Designing an antibody Fv against a Xanthomonadales Hpt domain

The site on this Hpt domain-containing protein from a Xanthomonadales bacterium is a helical surface where aspartates and glutamates lie next to exposed aromatic rings. A binder has to cover the rings while giving the nearby carboxylates partners to replace the water it displaces.

Target sequence: MSTDQALLELYFESLANRRGELQRGWDELRTGVGDEATVQRIKNHLHQLAGSAGAYGFAGLGDAARTLELVCADWLGAESAARDDVDRFSRRSQGDFDELDYQLEFVLQRAASA

Starting Fv: VH: EVQLVESGGGLIQPGGSLRLSCAASGFIIGLAGMSWVRQAPGKGLEWVSVIWDNGNINYADSVKGRFTISRDNSKNTLYLQMSSLRAEDTAVYYCARLYKGLLYYWGQGTMVTVSS VL: DIQMTQSPFTLSASVGDRVTITCRASQSIGNKLNWYQQKPGKAPKLLIYAASTLKSGVPSRFSGSESGTDFTLTISSLQPEDFATYYCQQYYSGTYTFGQGTKVEIK

Backbone model:
């Protein structure tokens, strides 16, 4: 296995792990268990994805990550009294999360074929 | 970027057979659910068939016994084998990739005309 | 066998109008209902799934709602690009059924 292949495999493992963390965090929002810290943790994962995906040629993943990152940033930037409850926030943003999750699935399937 | 490209449409006589192909790129077709949906000219959408990621298959009653959905994982291609074709099978045929049971992403379609 | 009854078949509207399209399922399907937009010569585009979830990139003027077996697509202020045919579609079981379609035309 070449050094480039080894680095790519580590990247795919980190993506699989990050997908799991994102799904868990989003489930906390959907059930109303999560809070501001949950949204901040999700945003941090999205920031890392948006920053790295283009370098590996996954523009669709990068775009989906950036889109949801901005949605999270808008929620975090609102005054606390003006914010939606986390379950309502997750419902109105579910389409952006599903697009991100679709793109992660898309990329991880390609990794399985390599 | 093109992900799903249908082909194999054309003009065929009633009673004839035709095989449609849907070439997938960027994902492993054997790990995804796939479906065919058709639309007769000037008419609405009609679901035709689905093959799930676990290999289970369902057909619409209107095509059961005449159409066979399949995939060739080595070619990353979905197929629809159509036989005993009728005039009412005239339609644009779309393939679609499922995501969590949704017809999430669609190809551009291929036209099948069944006429004397 | 789940039938989807869509109405109206054709709807004439002007830019800026509020547009409402309805779809009734022949049995309970939970929230397993999609809305699609289709323009002539193009493949359908998924707009809304799970009755009310907007697909990423769909403008917020589109919304979906449900009450029992009745489902509604609403366009709050119709834009020129919204003149198209709209379909509902159930995905409750291992089969799919579309409504007949609603063509939204310029008044």
């Amino acid at each position: 296995m070449s050094t480039d292949q080894a680095l790519l495999e580590l990247y795919f493992e980190s993506l699989a792990n990050r997908r799991g963390e994102l799904q868990r965090g989003w489930d906390e929002l959907r059930t109303g268990v999560g809070d501001e810290a949950t949204v901040q943790r999700i945003k941090n994962h999205l920031h890392q994805l948006a920053g790295s995906a283009g370098a590996y040629g996954f523009a669709g993943l990068g775009d989906a990550a950036r889109t949801l990152e901005l949605v999270c940033a808008d929620w975090l930037g609102a005054e606390s009294a003006a914010r939606d409850d986390v379950d309502r926030f997750s419902r109105r943003s579910q389409g952006d999360f599903d697009e991100l999750d679709y793109q992660l699935e898309f990329v991880l399937q390609r990794a399985a074929s390599a | 970027e093109v992900q799903l490209v249908e082909s194999g449409g054309g003009l065929i006589q009633p009673g004839g057979s035709l095989r449609l192909s849907c070439a997938a790129s960027g994902f492993i077709i054997g790990l995804a659910g796939m479906s065919w949906v058709r639309q007769a000219p000037g008419k609405g959408l009609e679901w035709v068939s689905v093959i799930w990621d676990n290999g289970n298959i369902n057909y619409a009653d209107s095509v059961k016994g005449r159409f066979t959905i399949s995939r060739d994982n080595s070619k990353n291609t979905l197929y629809l084998q159509m036989s005993s074709l009728r005039a009412e099978d005239t339609a644009v045929y779309y393939c679609a990739r499922l995501y969590k049971g949704l017809l999430y992403y669609w190809g551009q379609g291929t036209m099948v005309t069944v006429s004397s | 066998d789940i039938q989807m009854t869509q109405s109206p078949f054709t709807l004439s509207a002007s830019v800026g109008d509020r547009v409402t399209i309805t779809c009734r399922a022949s049995q309970s399907i939970g929230n397993k209902l999609n809305w699609y937009q289709q323009k002539p010569g193009k493949a359908p585009k998924l707009l809304i799934y799970a009755a009310s979830t907007l697909k990423s990139g769909v403008p917020s003027r589109f919304s979906g709602s449900e009450s029992g077996t009745d489902f509604t697509l609403t366009i709050s202020s119709l834009q020129p690009e919204d003149f198209a045919t709209y379909y509902c579609q159930q995905y409750y079981s291992g089969t799919y059924t579309f409504g007949q379609g609603t063509k939204v035309e310029i008044k």

Heavy- and light-chain residues carry the prefixes H: and L:, target residues carry none, and numbering is sequential along each chain. All structures and binding effects here come from computation, not experiment. Each trial mutates the current lead, initially the starting Fv, and is compared with it.

Trial 1 combines H:L31M, H:K100R and L:S56R. H:L31 packs against Q109 with a backbone hydrogen bond, H:K100 forms a salt bridge with D101, and L:S56 hydrogen-bonds to D96 and touches E99. Following these mutations, the complex is predicted to be about equally stable, and the lead stays. H:M31 also reaches A112, while H:R100 keeps the salt bridge but nears the like-charged R19. L:R56 trades D96 for hydrogen bonds to T67 and the D63 backbone. Gains and losses may cancel.

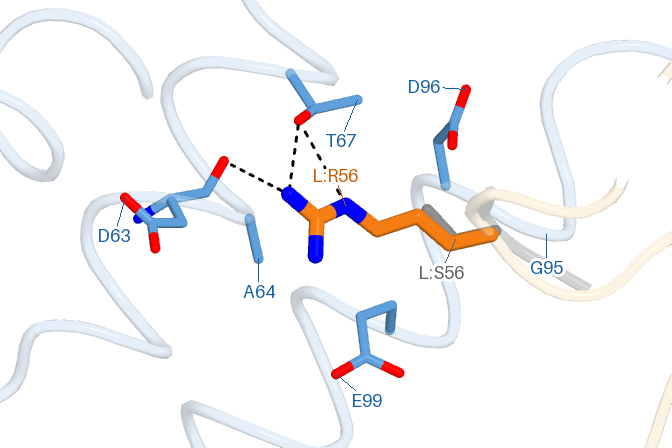
L:S56R near D63, T67, D96 and E99, with the old side chain gray, the new one orange and target residues blue. The close-ups each come from a single predicted structure, whose polar contacts are dashed; some don't hold up in repeat predictions, and the text doesn't count them.

Trial 2 makes H:Y105K, replacing a CDR-H3 tyrosine that only grazes Y102. The mutation appears to improve predicted binding and becomes the current lead. The lysine also just brushes Y102, so contacts do not explain the gain, though positive charge may suit this acidic surface.

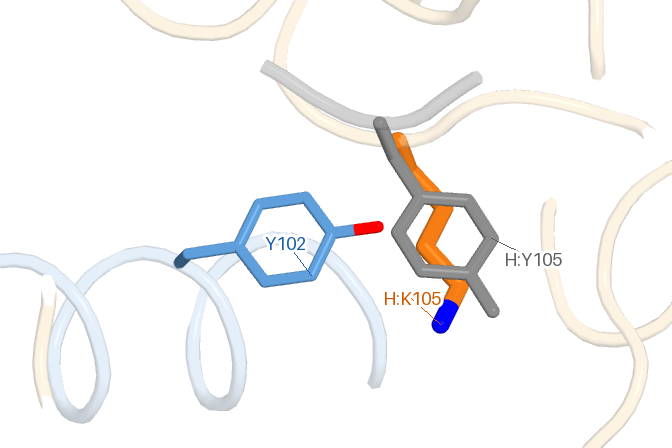
H:Y105K beside Y102.

Trial 3 tests H:I28Y, H:L31T and L:Y49N. H:I28 rests on S113, H:L31 on Q109, and the framework residue L:Y49 packs on and hydrogen-bonds to D98. In this mutant, predicted binding is greatly diminished. H:Y28 still meets S113, H:T31 swaps packing for another hydrogen bond to Q109, and H:K105 settles against Y102. The short L:N49 hardly reaches D98, a plausible but unisolated cause.

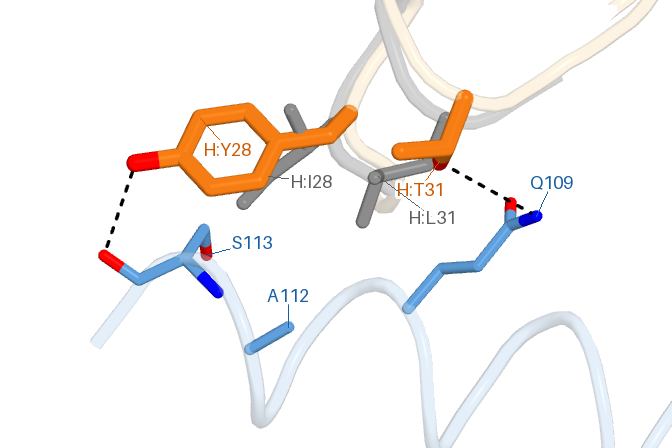
H:I28Y and H:L31T with Q109, A112 and S113.

Trial 4 makes H:R97A in CDR-H3, where arginine packs on Y102, forms a salt bridge with E105 and hydrogen-bonds to Q109. The variant is predicted to be by far the weaker binder. It has no reliable placement on the target, probably because a methyl group replaces none of those interactions.

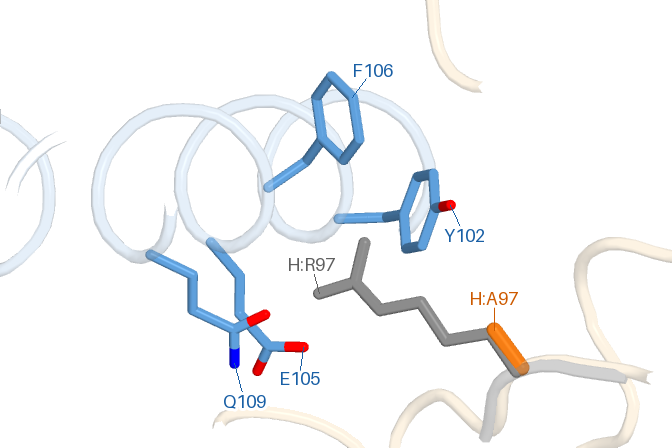
H:R97A laid onto the earlier pose, with Y102, E105 and Q109.

Trial 5 combines H:Y104M, L:Y49E and L:K55I. H:Y104 packs on Y102 and hydrogen-bonds to E99, L:Y49 holds D98, and L:K55 pairs with the charge of E99. Following these mutations, the modelled complex is much less stable. No dependable pose emerges. Stripping E99 of both partners and putting a carboxylate beside D98 could each contribute.

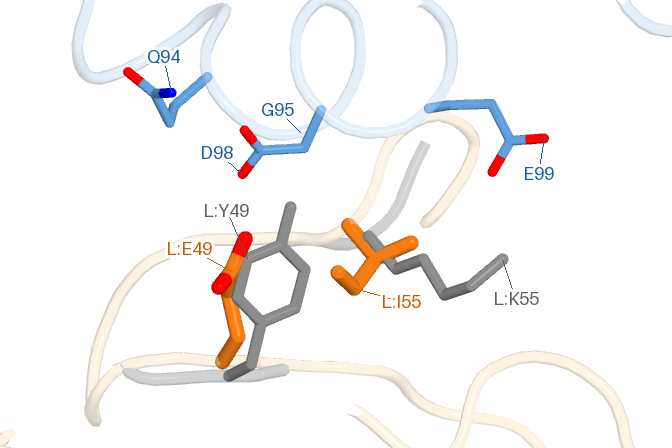
L:Y49E and L:K55I laid onto the earlier pose, with D98 and E99.

Trial 6 tests H:I28L, H:Y99L and L:Y49R. H:I28 touches S113 and L:Y49 holds D98, while H:Y99 lies across D98, D101, Y102 and E105, hydrogen-bonding to D101. The combination appears to impair predicted binding. The Fv sits differently: H:L28 makes a backbone hydrogen bond to Q109, H:L99 retains only Y102, and L:R49 finds no lasting partner. Losing both tyrosines may loosen the hold on the acidic residues.

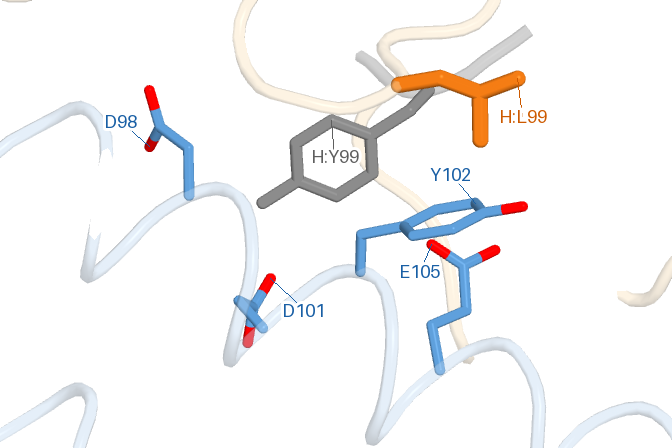
H:Y99L with D98, D101, Y102 and E105.

Trial 7 brings together H:L31I, L:Y49R and L:T53A, whose original residues contact Q109, D98 and Q94, respectively. Predicted binding is sharply diminished. The pose is uncertain and no one mutation can be blamed, but a positive charge at L:49 does not appear to be enough to anchor D98.

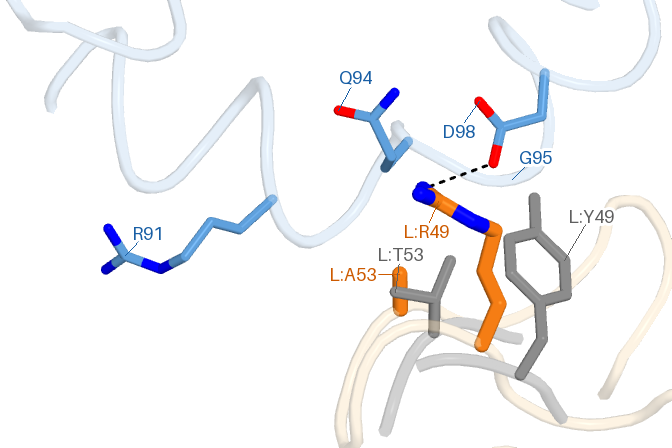
L:Y49R and L:T53A near R91, Q94 and D98.

Trial 8 makes H:Y104W, where tyrosine packs on Y102 and hydrogen-bonds to E99. The variant is the stronger predicted binder and becomes the current lead. Tryptophan gives up the hydrogen bond but packs against both D98 and Y102, suggesting that broader ring coverage is worth more here than the hydroxyl.

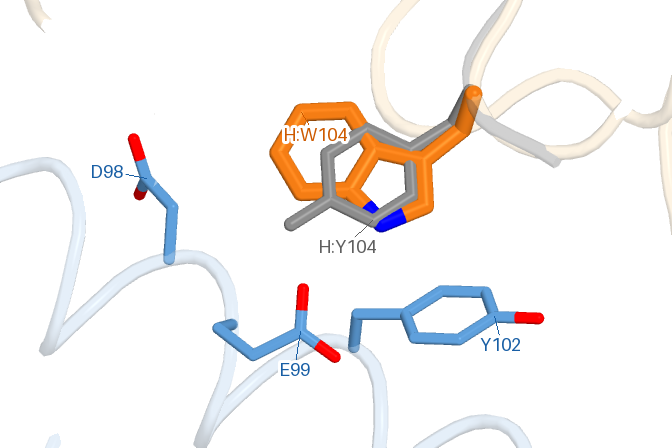
H:Y104W with D98, E99 and Y102.

Trial 9 makes H:W104R, replacing the ring that covers D98 and Y102. Following this mutation, the complex is predicted to be far less stable. It lacks a well-defined pose. Despite the neighboring carboxylates, a flexible cation seems a poor substitute for a broad aromatic face.

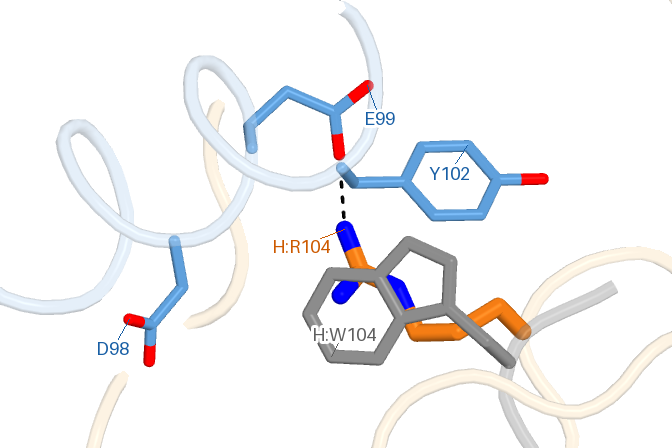
H:W104R with D98, E99 and Y102.

Trial 10 makes L:L54F in CDR-L2, where leucine scarcely meets G95. The mutation appears to impair predicted binding. Phenylalanine adds no contact, and the distant H:I28 loses packing that it makes with A112 in the current lead. The local contacts offer no explanation.

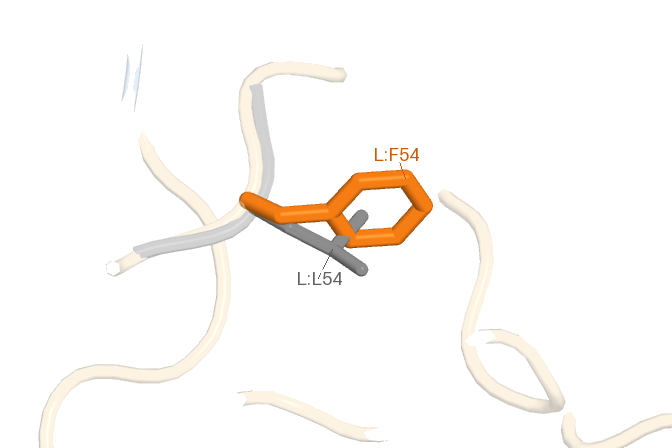
L:L54F, with no target residue close enough to be drawn.

Trial 11 makes L:Y49F, removing the hydroxyl from the tyrosine that packs on and hydrogen-bonds to D98. Predicted binding is strongly diminished. The ring still packs on D98 and now G95 too, so the likely cost is covering a carboxylate without donating a hydrogen bond to it.

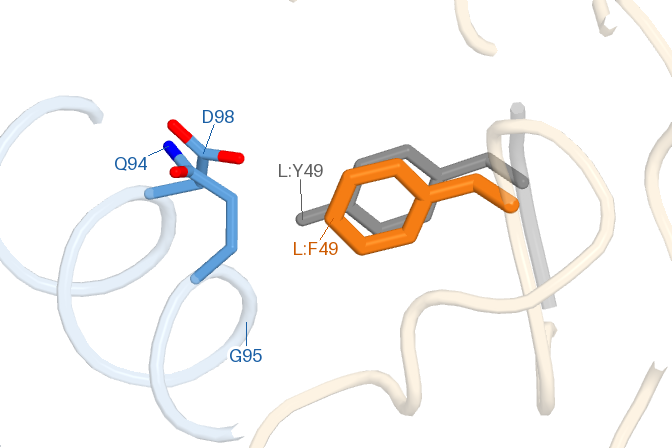
L:Y49F with Q94, G95 and D98.

Trial 12 makes H:L31D in CDR-H1, where leucine lies against Q109 and bonds to it through the backbone. This variant is expected to be much the weaker binder. No convincing pose is found. Aspartate probably gives up nonpolar packing while bringing negative charge toward an already acidic helix.

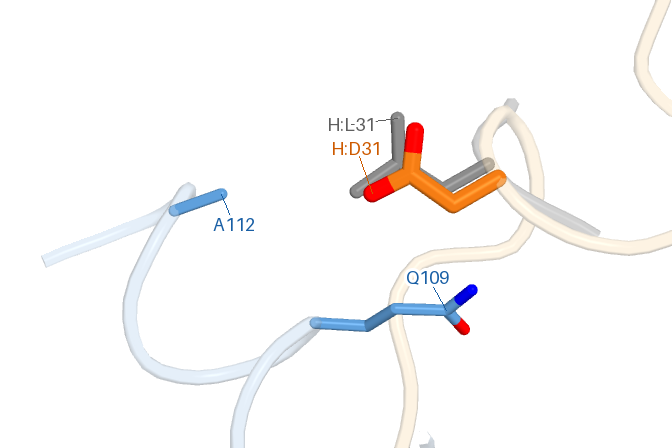
H:L31D laid onto the earlier pose, with Q109 and A112.

Trial 13 combines H:G30R, H:N54D and H:K105Y. Neither H:G30 nor H:N54 consistently touches the target, while H:K105 packs on Y102. Following these mutations, the predicted complex is far less stable. H:R30 and H:D54 gain no partners, H:Y105 only skims Y102, and H:I28 and H:Y99 lose A112 and D98, respectively. This agrees with the earlier preference for lysine, although the other mutations may contribute.

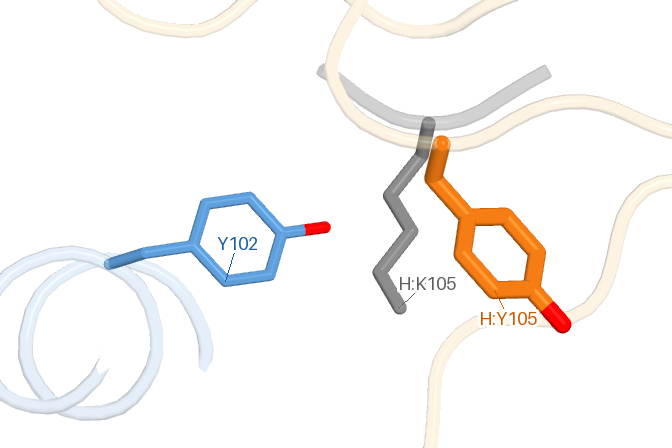
H:K105Y beside Y102.

Trial 14 tests H:Y99V, H:K105L and L:Y49W. H:Y99 spans D98, D101 and Y102, H:K105 touches Y102, and L:Y49 holds D98. The set appears to impair predicted binding severely. The Fv cannot be placed with confidence, possibly because two hydroxyls and a positive charge disappear together from an acidic interface.

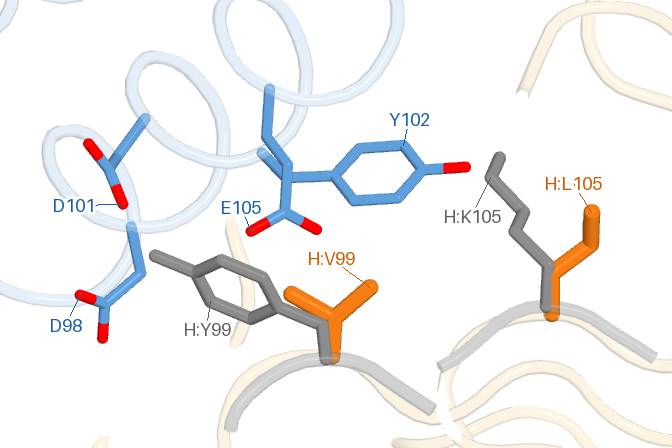
H:Y99V and H:K105L laid onto the earlier pose, with D98, D101 and Y102.

Trial 15 makes L:Y49H, L:L54Q and L:S56N. The original residues hydrogen-bond to D98, graze G95 and hydrogen-bond to D96, respectively. Predicted binding is greatly diminished. L:H49 keeps the bond to D98 but not the packing, L:Q54 stays marginal, and L:N56 touches G95 and E99 without bonding to D96. H:I28 again loses A112, and H:Y99 loses D98. A hydrogen bond alone may not suffice at L:49, though that mutation is not isolated.

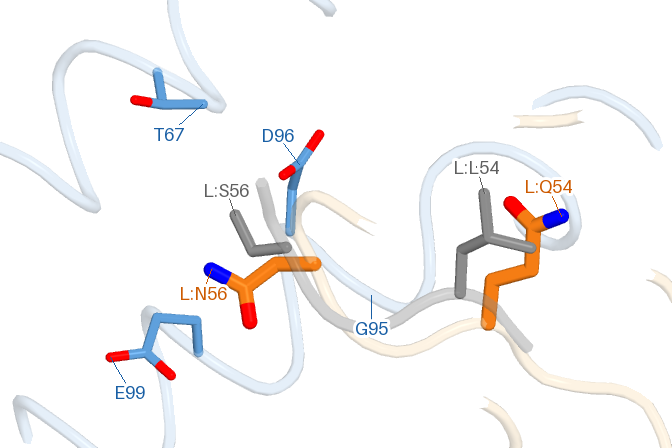
L:S56N and L:L54Q near G95, D96 and E99.

Trial 16 combines H:G26E, H:R97V and H:Y99G. H:G26 lies at the edge of F106 and R110, while H:R97 and H:Y99 together engage D98, D101, Y102, E105 and Q109. The variant is predicted to be the weaker binder by a wide margin. Its pose is unresolved, as fits the removal of two central CDR-H3 side chains.

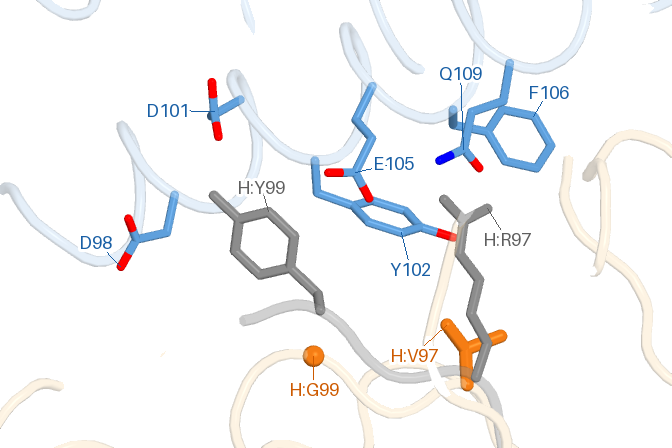
H:Y99G and H:R97V laid onto the earlier pose, with D101, Y102, E105 and Q109.

Trial 17 makes L:S56L, where serine hydrogen-bonds to D96 and packs on D96 and E99. Following this mutation, the modelled complex is less stable. Leucine keeps only E99, and H:I28 loses A112. Unlike the arginine of trial 1, leucine cannot replace the lost hydrogen bond with others, which may explain the cost.

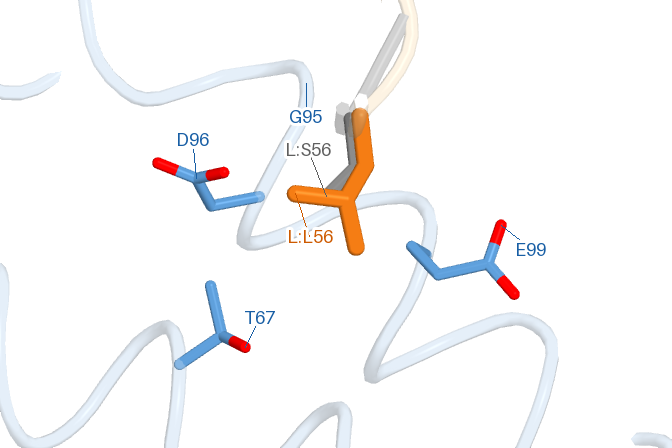
L:S56L with D96 and E99.

Trial 18 tests H:G26W, H:G101D and L:T53I. H:G26 hardly contacts F106 and R110, H:G101 has no regular target partner, and L:T53 packs on Q94. The combination appears to improve predicted binding and becomes the current lead. H:W26 packs on F106 and R110, with a backbone hydrogen bond to R110, and H:R97 gains F106. L:I53 keeps Q94 and H:D101 stays clear of the target. H:I28 loses A112, and H:K100 loses its salt bridge to target D101. Covering F106 and R110 is a plausible source of the gain, but the three mutations are not separated.

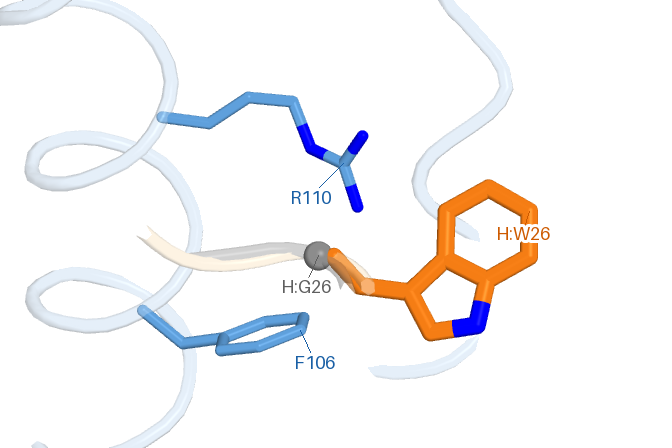
H:G26W with F106 and R110.

This lead is the best design overall. It carries H:G26W, H:G101D, H:Y104W, H:Y105K and L:T53I, has a confidently modelled interface, and is predicted to bind far better than the starting Fv.

Final Fv: VH: EVQLVESGGGLIQPGGSLRLSCAASWFIIGLAGMSWVRQAPGKGLEWVSVIWDNGNINYADSVKGRFTISRDNSKNTLYLQMSSLRAEDTAVYYCARLYKDLLWKWGQGTMVTVSS VL: DIQMTQSPFTLSASVGDRVTITCRASQSIGNKLNWYQQKPGKAPKLLIYAASILKSGVPSRFSGSESGTDFTLTISSLQPEDFATYYCQQYYSGTYTFGQGTKVEIK

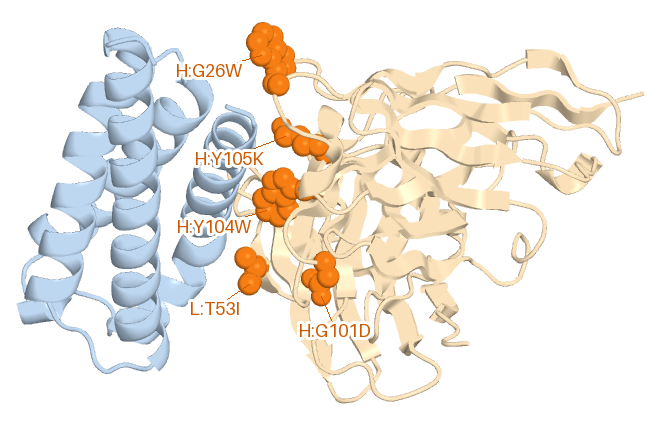
The final complex, with the target pale blue, the Fv pale orange and the mutated side chains as orange spheres.

The predictions favor a binder that covers Y102 and F106 while supplying partners to the surrounding carboxylates. Single mutations support arginine at H:97 for E105, Y102 and Q109, tryptophan at H:104 over D98 and Y102, and lysine at H:105. They also support tyrosine at L:49, offering D98 both a ring and a hydroxyl, and a hydrogen-bonding residue such as serine at L:56 for D96. Evidence from combined mutations suggests keeping tyrosine at H:99 for D101, lysine at L:55 for E99 and leucine or possibly methionine at H:31 for Q109, with tryptophan at H:26 over F106 and R110.

The predictions disfavor shortening H:R97, putting aspartate at H:31, adding phenylalanine at L:54, and leaving D96 or D98 facing a purely nonpolar side chain. Positive charge is no general solution on this acidic site: the variants with arginine in place of the ring at H:104 or L:49 all have weaker predicted binding.